# Reviewing a helical minibinder against a Bacteroidales acyltransferase

This site on a Bacteroidales acyltransferase is mostly loops, where prolines and aromatic rings lie among serines, charged side chains and exposed backbone. A binder must cover the nonpolar patches while replacing the hydrogen bonds that polar groups otherwise make with water. All structures and binding outcomes here are computed predictions, not measurements.

Target sequence: MAISPAKIHLFNLFVKICPPSRCNGLKVRLLRWAGVKVGEGVSIFSPKILGQFDFTIGDNCWIGHEALIFGAAGSKIEMKPYSKISSRAIVVTGDHDYGIQYDNIAGPGRCADITIGKGACVGAQAMVCPGKTIGEKAHVAAYSVVTHDVPPFVRVAGVPAKIIKEFK

Starting binder, 73 residues: GLIELIQKAEELMDMYAQLMVRREVIEEQMLDDPDPEEGKRRQRRIMKEFYRLEDEHAITTKEVEAEIERQLQ

The predicted pose of the binder on its target:
């Protein structure tokens, strides 16, 4: 199921005129109207959602102020229950085949799905690159760029993000 | 006028972002801090400012709505 481009643009406009922590009920209704699968108990601040992709927001998820969620057509972004995409984080599924054989080194477009695992947190201004899985209760520290799958129960940090702590 | 009200709303969006990112960074810094009281005081000040801006935002939103209504009549 894909997002309606026209309806999601109306959602994006609406969140600009509301105080970020307010109007949660209407924000959720607008997301569902636009074709996003939205669970119960979610907290929606003022994200920007772009693209015609399959978006699922599980129960008790949190999407922060100005988070950018950009899905290429045909891709999927899934937030498992209790996961969080924090303020100004970027989640993007669009990619390219890179090669010197193409006219531009960024060759033909492609996409790759992203999953934010149960209870995982993508920190403020962090980025999740196309095709990455953030494991259960993993923590992507603020300002990090995830270029490889993140195992469950770890904290990763940096550009590129590396494991800096294992939770026990 | 209406342009000024819209411009004000956009300025508020950027101010929220700065406050929220700062709050979240402080939260991360406190995870390993044995005495997080200064971090907590900073977060409380940030949240106080955040909510103050939200009240201002709600007023601006209502003013934009009222101005649009006047122009349509």
């Amino acid at each position: 199921m894909a997002i309606s481009p026209a309806k999601i643009h109306l959602f994006n406009l609406f969140v600009k005129i509301c105080p970020p922590s307010r109007c949660n009920g209407l924000k959720v209704r607008l997301l569902r109207w636009a074709g996003v699968k939205v669970g119960e108990g979610v907290s929606i601040f003022s994200p920007k959602i772009l693209g015609q992709f399959d978006f699922t927001i599980g129960d008790n998820c949190w999407i922060g102020h100005e988070a950018l969620i950009f899905g290429a057509a045909g891709s999927k972004i899934e937030m498992k229950p209790y996961s969080k995409i924090s303020s100004r984080a970027i989640v993007v599924t669009g990619d390219h085949d890179y090669g010197i054989q193409y006219d531009n080194i960024a060759g033909p477009g492609r996409c790759a799905d992203i999953t934010i695992g149960k209870g995982a947190c993508v920190g403020a201004q962090a980025m999740v690159c196309p095709g990455k899985t953030i494991g259960e209760k993993a923590h992507v520290a603020a300002y990090s760029v995830v270029t490889h799958d993140v195992p469950p129960f770890v904290r990763v940090a940096g550009v590129p993000a590396k494991i800096i702590k294992e939770f026990k | 006028g209406l342009i000024e009200l819209i411009q004000k709303a956009e300025e508020l969006m950027d101010m929220y972002a700065q406050l929220m990112v700062r709050r979240e960074v402080i939260e991360e810094q406190m995870l390993d801090d044995p005495d997080p009281e200064e971090g907590k005081r900073r977060q409380r000040r940030i949240m106080k400012e955040f909510y103050r801006l939200e009240d201002e935002h709600a007023i601006t939103t209502k003013e934009v709505e009222a101005e649009i209504e006047r122009q349509l009549q």

Each candidate edits the baseline, the best binder so far, and is compared with it.

## Phenylalanine 50 to histidine, glutamate 54 to arginine

On binder helix 2, Phe50 rests against target Pro20 and Ser21, while Glu54 hydrogen-bonds to target Ser21 and pairs with Arg22. Predicted binding is reduced, and no reliable pose emerges. Repulsion from target Arg22 is plausible, though the edits are not separated.

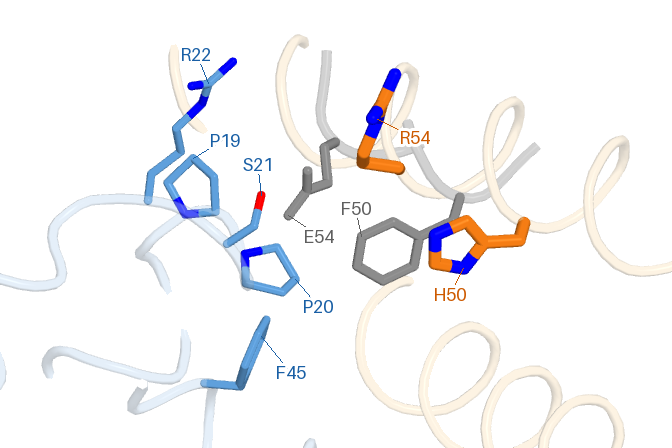
Phenylalanine 50 to histidine and glutamate 54 to arginine near target Pro20, Ser21 and Arg22, with old side chains gray, new ones orange and target residues blue. The close-ups each come from a single predicted structure, whose polar contacts are dashed; the text counts only contacts that most of the models share.

## Valine 21 to serine

Val21, on binder helix 1, nestles among target Ser87, Arg88, Ala124 and Gln125. The edit reduces predicted binding and leaves the pose uncertain. A small polar serine probably fills this space less well than branched, nonpolar valine.

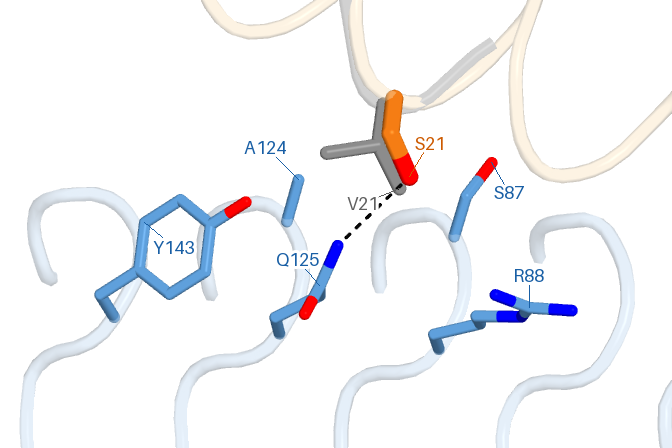
Valine 21 to serine among target Ser87, Arg88, Ala124 and Gln125.

## Alanine 17 to leucine, glutamate 24 to valine

On helix 1, binder Ala17 touches target Arg88, and binder Glu24 hydrogen-bonds to the backbone and side chain of target Ser87. Predicted binding is greatly reduced, with no dependable pose. Leucine may crowd its neighbors, and valine cannot supply those hydrogen bonds.

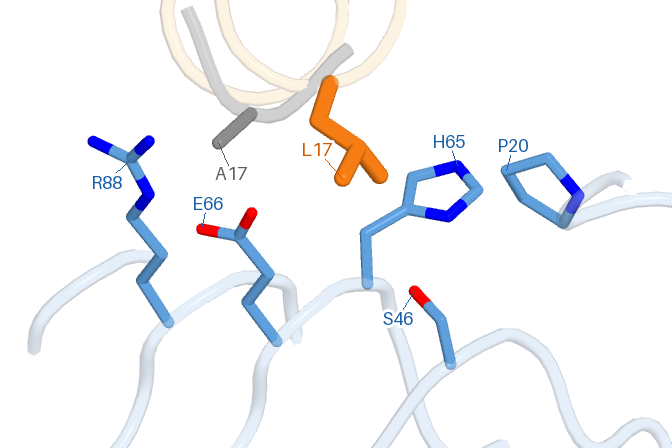
Alanine 17 to leucine near target His65, Glu66 and Arg88.

## Glutamate 24 to proline, histidine 57 to arginine

Binder Glu24 holds target Ser87; His57, on binder helix 2, hydrogen-bonds to the target's Lys16 backbone and touches Pro19. The pair sharply reduces predicted binding. The binder cannot be placed reliably, but proline likely distorts helix 1 besides removing the carboxylate. Arginine's share is unknown.

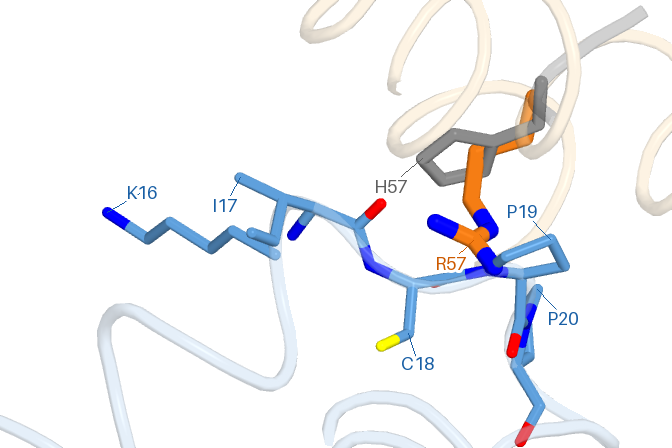
Histidine 57 to arginine, laid onto the baseline pose, near target Lys16, Ile17 and Pro19.

## Valine 25 to tyrosine

Binder Val25, on helix 1, grazes target Ala142 and Tyr143. Predicted binding is essentially unchanged. Tyrosine hydrogen-bonds to target Gln125 and leans on Ala142, perhaps only repaying the cost of taking its hydroxyl out of water. Valine stays.

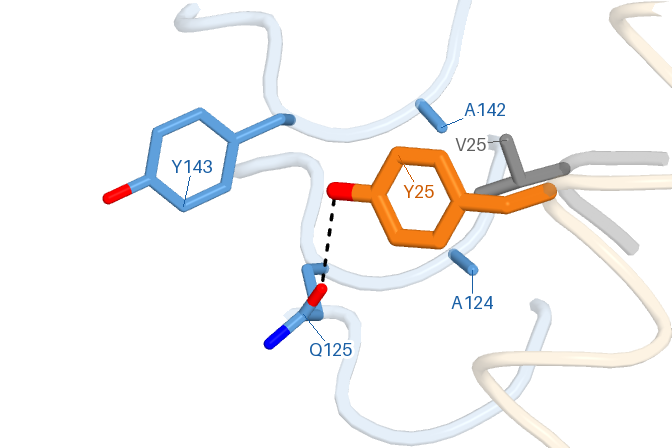
Valine 25 to tyrosine beside target Gln125, Ala142 and Tyr143.

## Methionine 20 to alanine, glutamate 24 to leucine

Binder Met20 brushes target Ser87, which binder Glu24 engages from the next helical turn. This candidate has reduced predicted binding and no trustworthy pose. Leucine probably leaves the serine without a polar partner, though shortening the methionine may also matter.

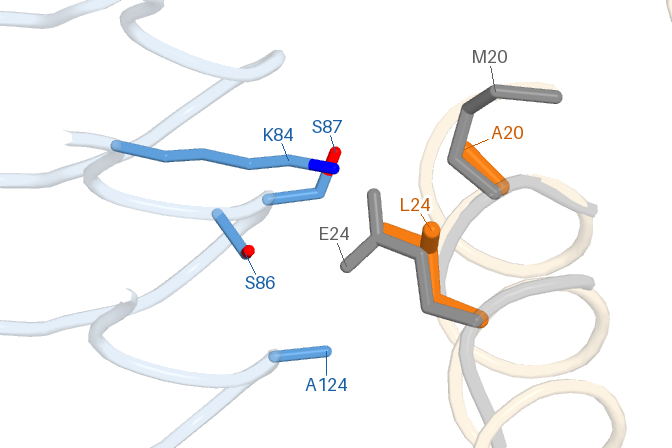
Methionine 20 to alanine and glutamate 24 to leucine near target Ser86, Ser87 and Ala124.

## Tyrosine 16 to tryptophan, glutamate 24 to serine

On helix 1, binder Tyr16 covers target Pro20 and His65, while binder Glu24 reaches target Ser87. Predicted binding is reduced, and the new contacts are unresolved. Serine may be too short to replace glutamate, or tryptophan too bulky.

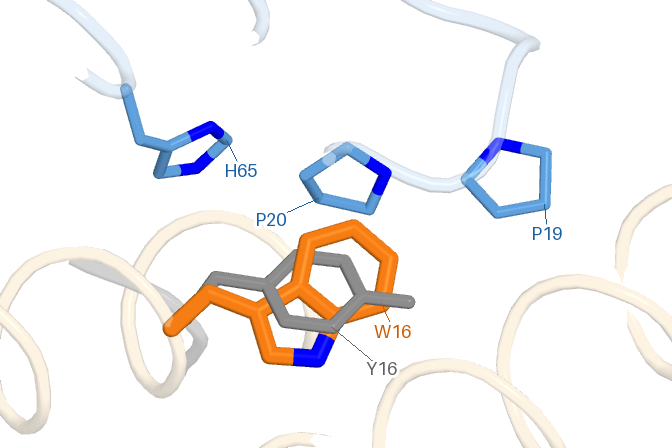
Tyrosine 16 to tryptophan beside target Pro19, Pro20 and His65.

## Alanine 17 to threonine, methionine 20 to tyrosine

Binder Ala17 sits against target Arg88, and binder Met20 skims target Ser87. A large reduction in predicted binding follows, without a settled pose. Branched threonine suits helices less well than alanine and may not fit, but either edit could be responsible.

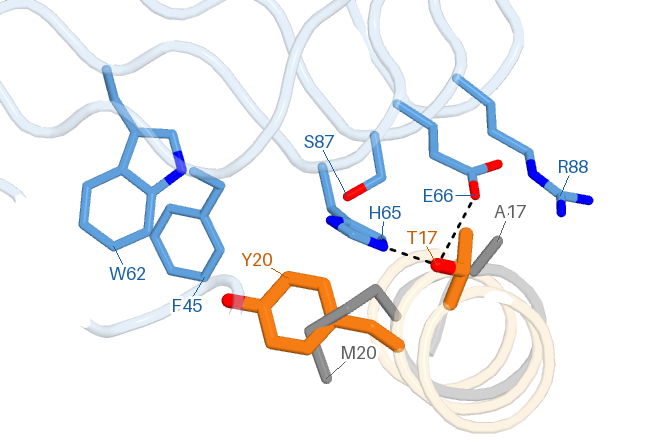
Alanine 17 to threonine and methionine 20 to tyrosine near target Trp62, His65, Ser87 and Arg88.

## Tyrosine 51 to phenylalanine

Binder Tyr51, on helix 2, scarcely reaches target Arg22. Removing its hydroxyl leaves predicted binding about the same. Phenylalanine only brushes target Ser21 and Arg22, suggesting a peripheral position, and is not kept.

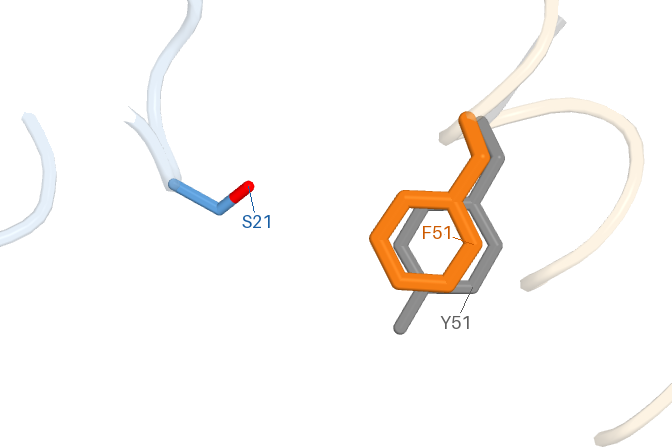
Tyrosine 51 to phenylalanine near target Ser21.

## Tyrosine 16 to methionine, histidine 57 to tyrosine

Binder Tyr16 lies on target Pro20 and His65; binder His57 meets target Lys16 and Pro19. Predicted binding is effectively unchanged, so the baseline stands. Methionine keeps the Pro20 contact and tyrosine the Lys16 backbone bond, but each loses its other partner. Gains elsewhere, including binder Met20 against target Phe45, may compensate.

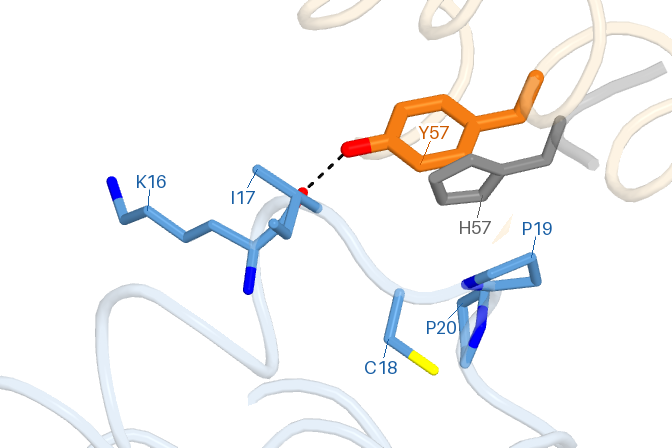
Histidine 57 to tyrosine beside target Lys16, Ile17 and Pro19.

## Tyrosine 16 to isoleucine, glutamate 54 to phenylalanine

Both original residues touch target Pro20, and the glutamate also bonds to target Ser21 and Arg22. Together the edits reduce predicted binding, leaving no credible pose. Phenylalanine's inability to make those polar bonds is a likely cause, although isoleucine may contribute.

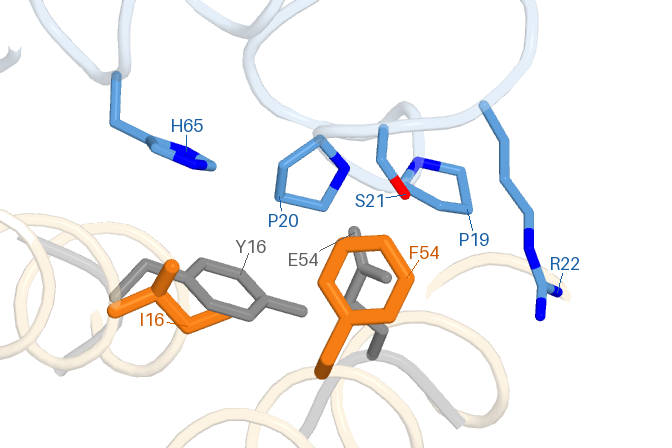
Tyrosine 16 to isoleucine and glutamate 54 to phenylalanine around target Pro20, Ser21, Arg22 and His65.

## Methionine 13 to tyrosine

Binder Met13, on helix 1, lies against target Lys16 and His65, with a backbone hydrogen bond to the latter. Predicted binding holds level. Tyrosine preserves these contacts and adds target Glu66, suggesting room for a ring but little benefit. Methionine remains.

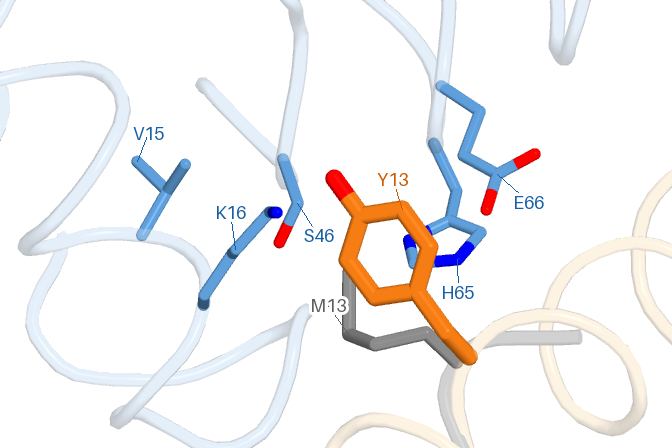
Methionine 13 to tyrosine near target Lys16, His65 and Glu66.

## Threonine 61 to isoleucine, glutamate 65 to phenylalanine

On helix 2, binder Thr61 hydrogen-bonds to the backbone of target Ile17, while binder Glu65 has no consistent partner. Predicted binding is improved, and both edits enter the baseline. Isoleucine trades the hydrogen bond for packing against Ile17; phenylalanine makes no steady contact here. Nonpolar cover for Ile17 may explain the gain, but neither edit is tested alone.

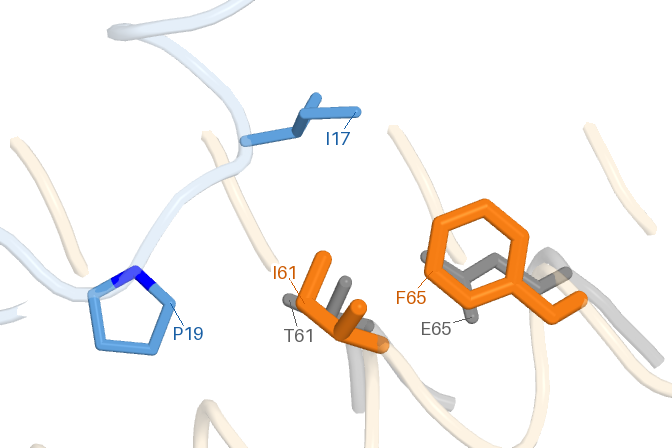
Threonine 61 to isoleucine and glutamate 65 to phenylalanine near target Ile17 and Pro19.

## Methionine 20 to tyrosine

Binder Met20 makes only glancing contact with target Ser87. Predicted binding is roughly unchanged, and the edit is dropped. Tyrosine settles against target Trp62 and His65, but other packing is lost, including binder Ala17 against target Arg88. This tolerance points toward threonine 17 in the earlier paired loss, although the baseline differs.

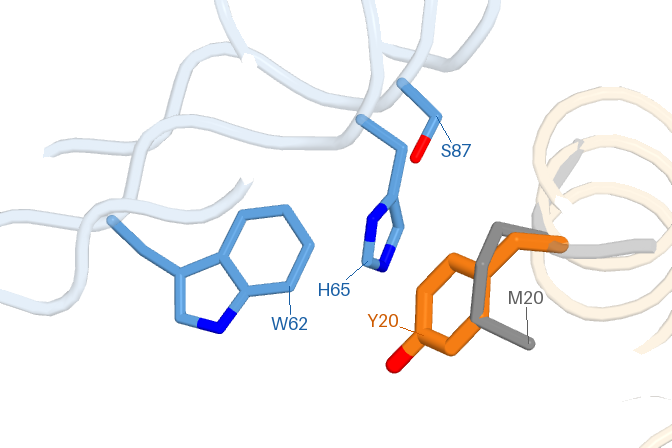
Methionine 20 to tyrosine beside target Trp62, His65 and Ser87.

## Glutamate 10 to aspartate

Binder Glu10, on helix 1, has no lasting target contact. Shortening it improves predicted binding, and aspartate is carried forward. It forms a salt bridge with target Lys16, possibly because the shorter chain positions the same charge better.

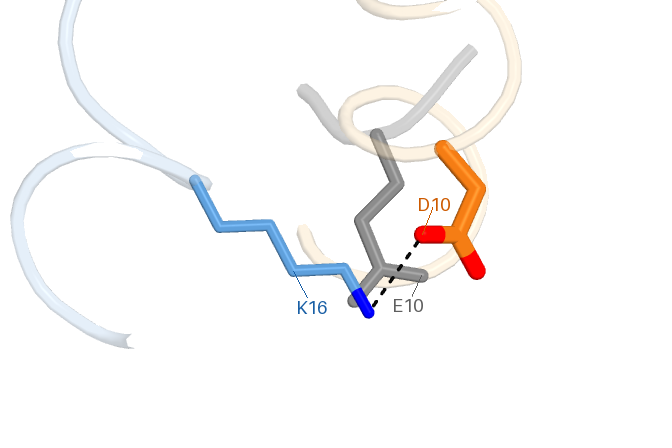
Glutamate 10 to aspartate near target Lys16.

## Alanine 17 to proline, glutamate 24 to proline

In this baseline, binder Ala17 touches target Glu66 and Arg88, and binder Glu24 engages target Ser87 and Ala124. Predicted binding is greatly reduced, with no convincing placement. Prolines lack the amide hydrogen that helices need, so two probably disrupt helix 1.

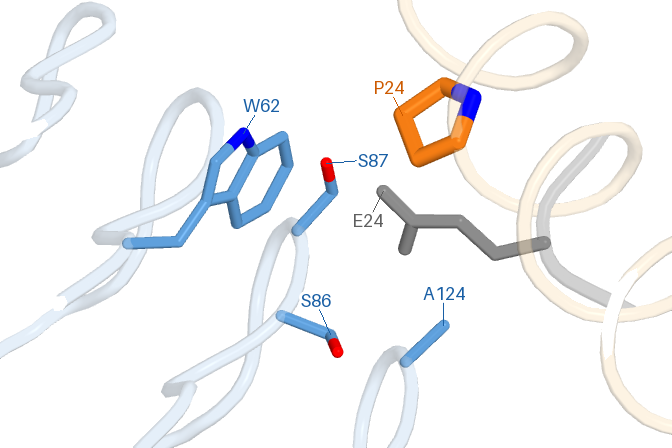
Glutamate 24 to proline, laid onto the baseline pose, near target Ser86, Ser87 and Ala124.

## Tyrosine 16 to methionine, aspartate 32 to glutamate

Binder Tyr16 rests on target Pro20, while Asp32, farther along helix 1, pairs with target Arg155 and Lys165. The result is improved predicted binding, and both edits are kept. Methionine retains Pro20, and glutamate retains only Arg155. Binder Met13 gains target Pro20 and binder Met20 gains target Phe45, while some helix 2 contacts disappear. Repacking may help, but the contacts do not show which edit matters.

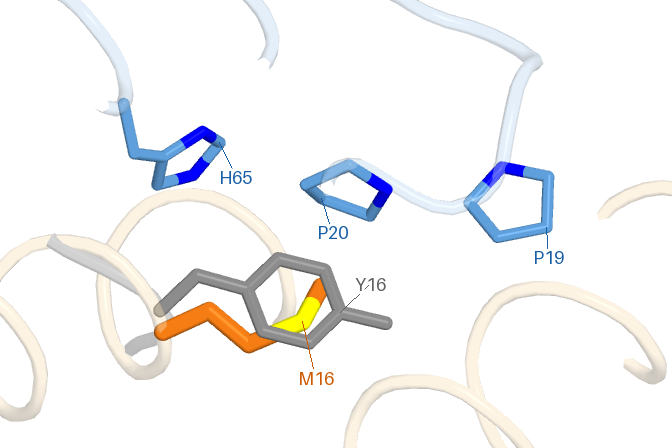
Tyrosine 16 to methionine beside target Pro19, Pro20 and His65.

## Leucine 31 to isoleucine, glutamate 54 to tyrosine

Binder Leu31, on helix 1, grazes target His139 and Arg155; binder Glu54 grips the target loop from Pro19 to Arg22. Predicted binding is steeply reduced. Isoleucine stays peripheral, while tyrosine keeps the proline packing but loses the bonds to Ser21 and Arg22. That loss is the likelier cause, and binder Met13 also parts from target Lys16 and His65.

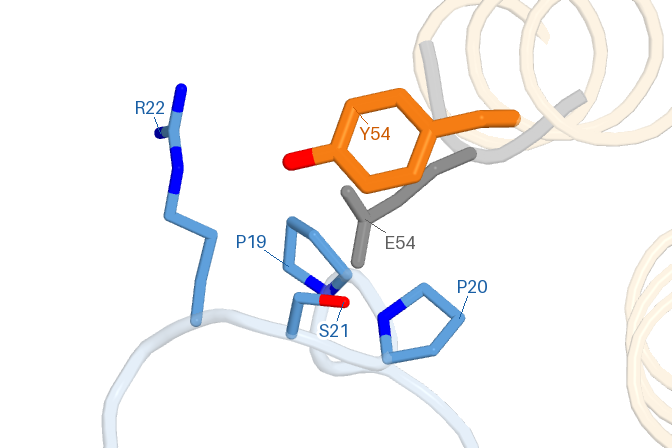
Glutamate 54 to tyrosine against target Pro19, Pro20, Ser21 and Arg22.

## The retained edits and what the target favors

The best design combines glutamate 10 to aspartate, tyrosine 16 to methionine, aspartate 32 to glutamate, threonine 61 to isoleucine and glutamate 65 to phenylalanine. Its predicted binding is greatly improved over the start, and its interface is confidently modelled.

Final binder: GLIELIQKADELMDMMAQLMVRREVIEEQMLEDPDPEEGKRRQRRIMKEFYRLEDEHAITIKEVFAEIERQLQ

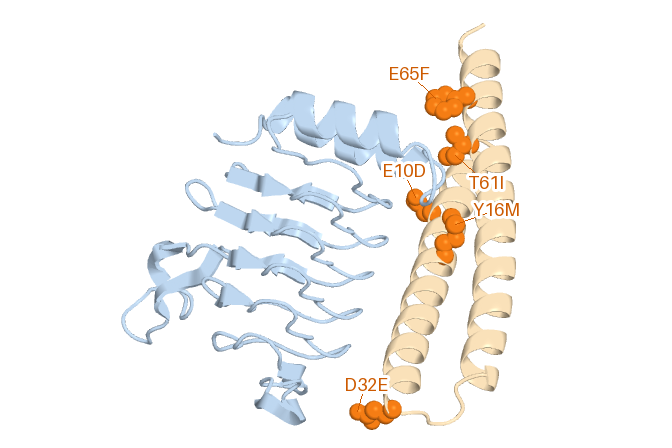
The final complex, with the target pale blue, the binder pale orange and side chains that differ from the start as orange spheres.

The predictions favor glutamate at binder position 24, facing target Ser87, and at 54, facing target Ser21 and Arg22. Every candidate replacing either fares worse, though always alongside another edit. They also favor valine over serine at binder position 21 and, less directly, a small alanine at 17.

Around this core, the preferred model puts binder Met13 and Met16 on target Pro20, binder Met20 and Phe50 on target Phe45, and binder Ile61 and Phe65 on target Ile17. Binder Asp14, Glu32 and Asp55 meet target Arg88, Arg155 and Arg22 respectively, while binder Glu28, never edited, bonds to target His139 and Ala142. Binder Asp10 is favored, although its salt bridge is absent from the final model.

New aromatic rings at binder positions 13, 20 and 25 bring no predicted gain. The predictions argue for keeping proline out of helix 1, avoiding bulk at position 17, and not trading the carboxylates at 24 and 54 for nonpolar surface.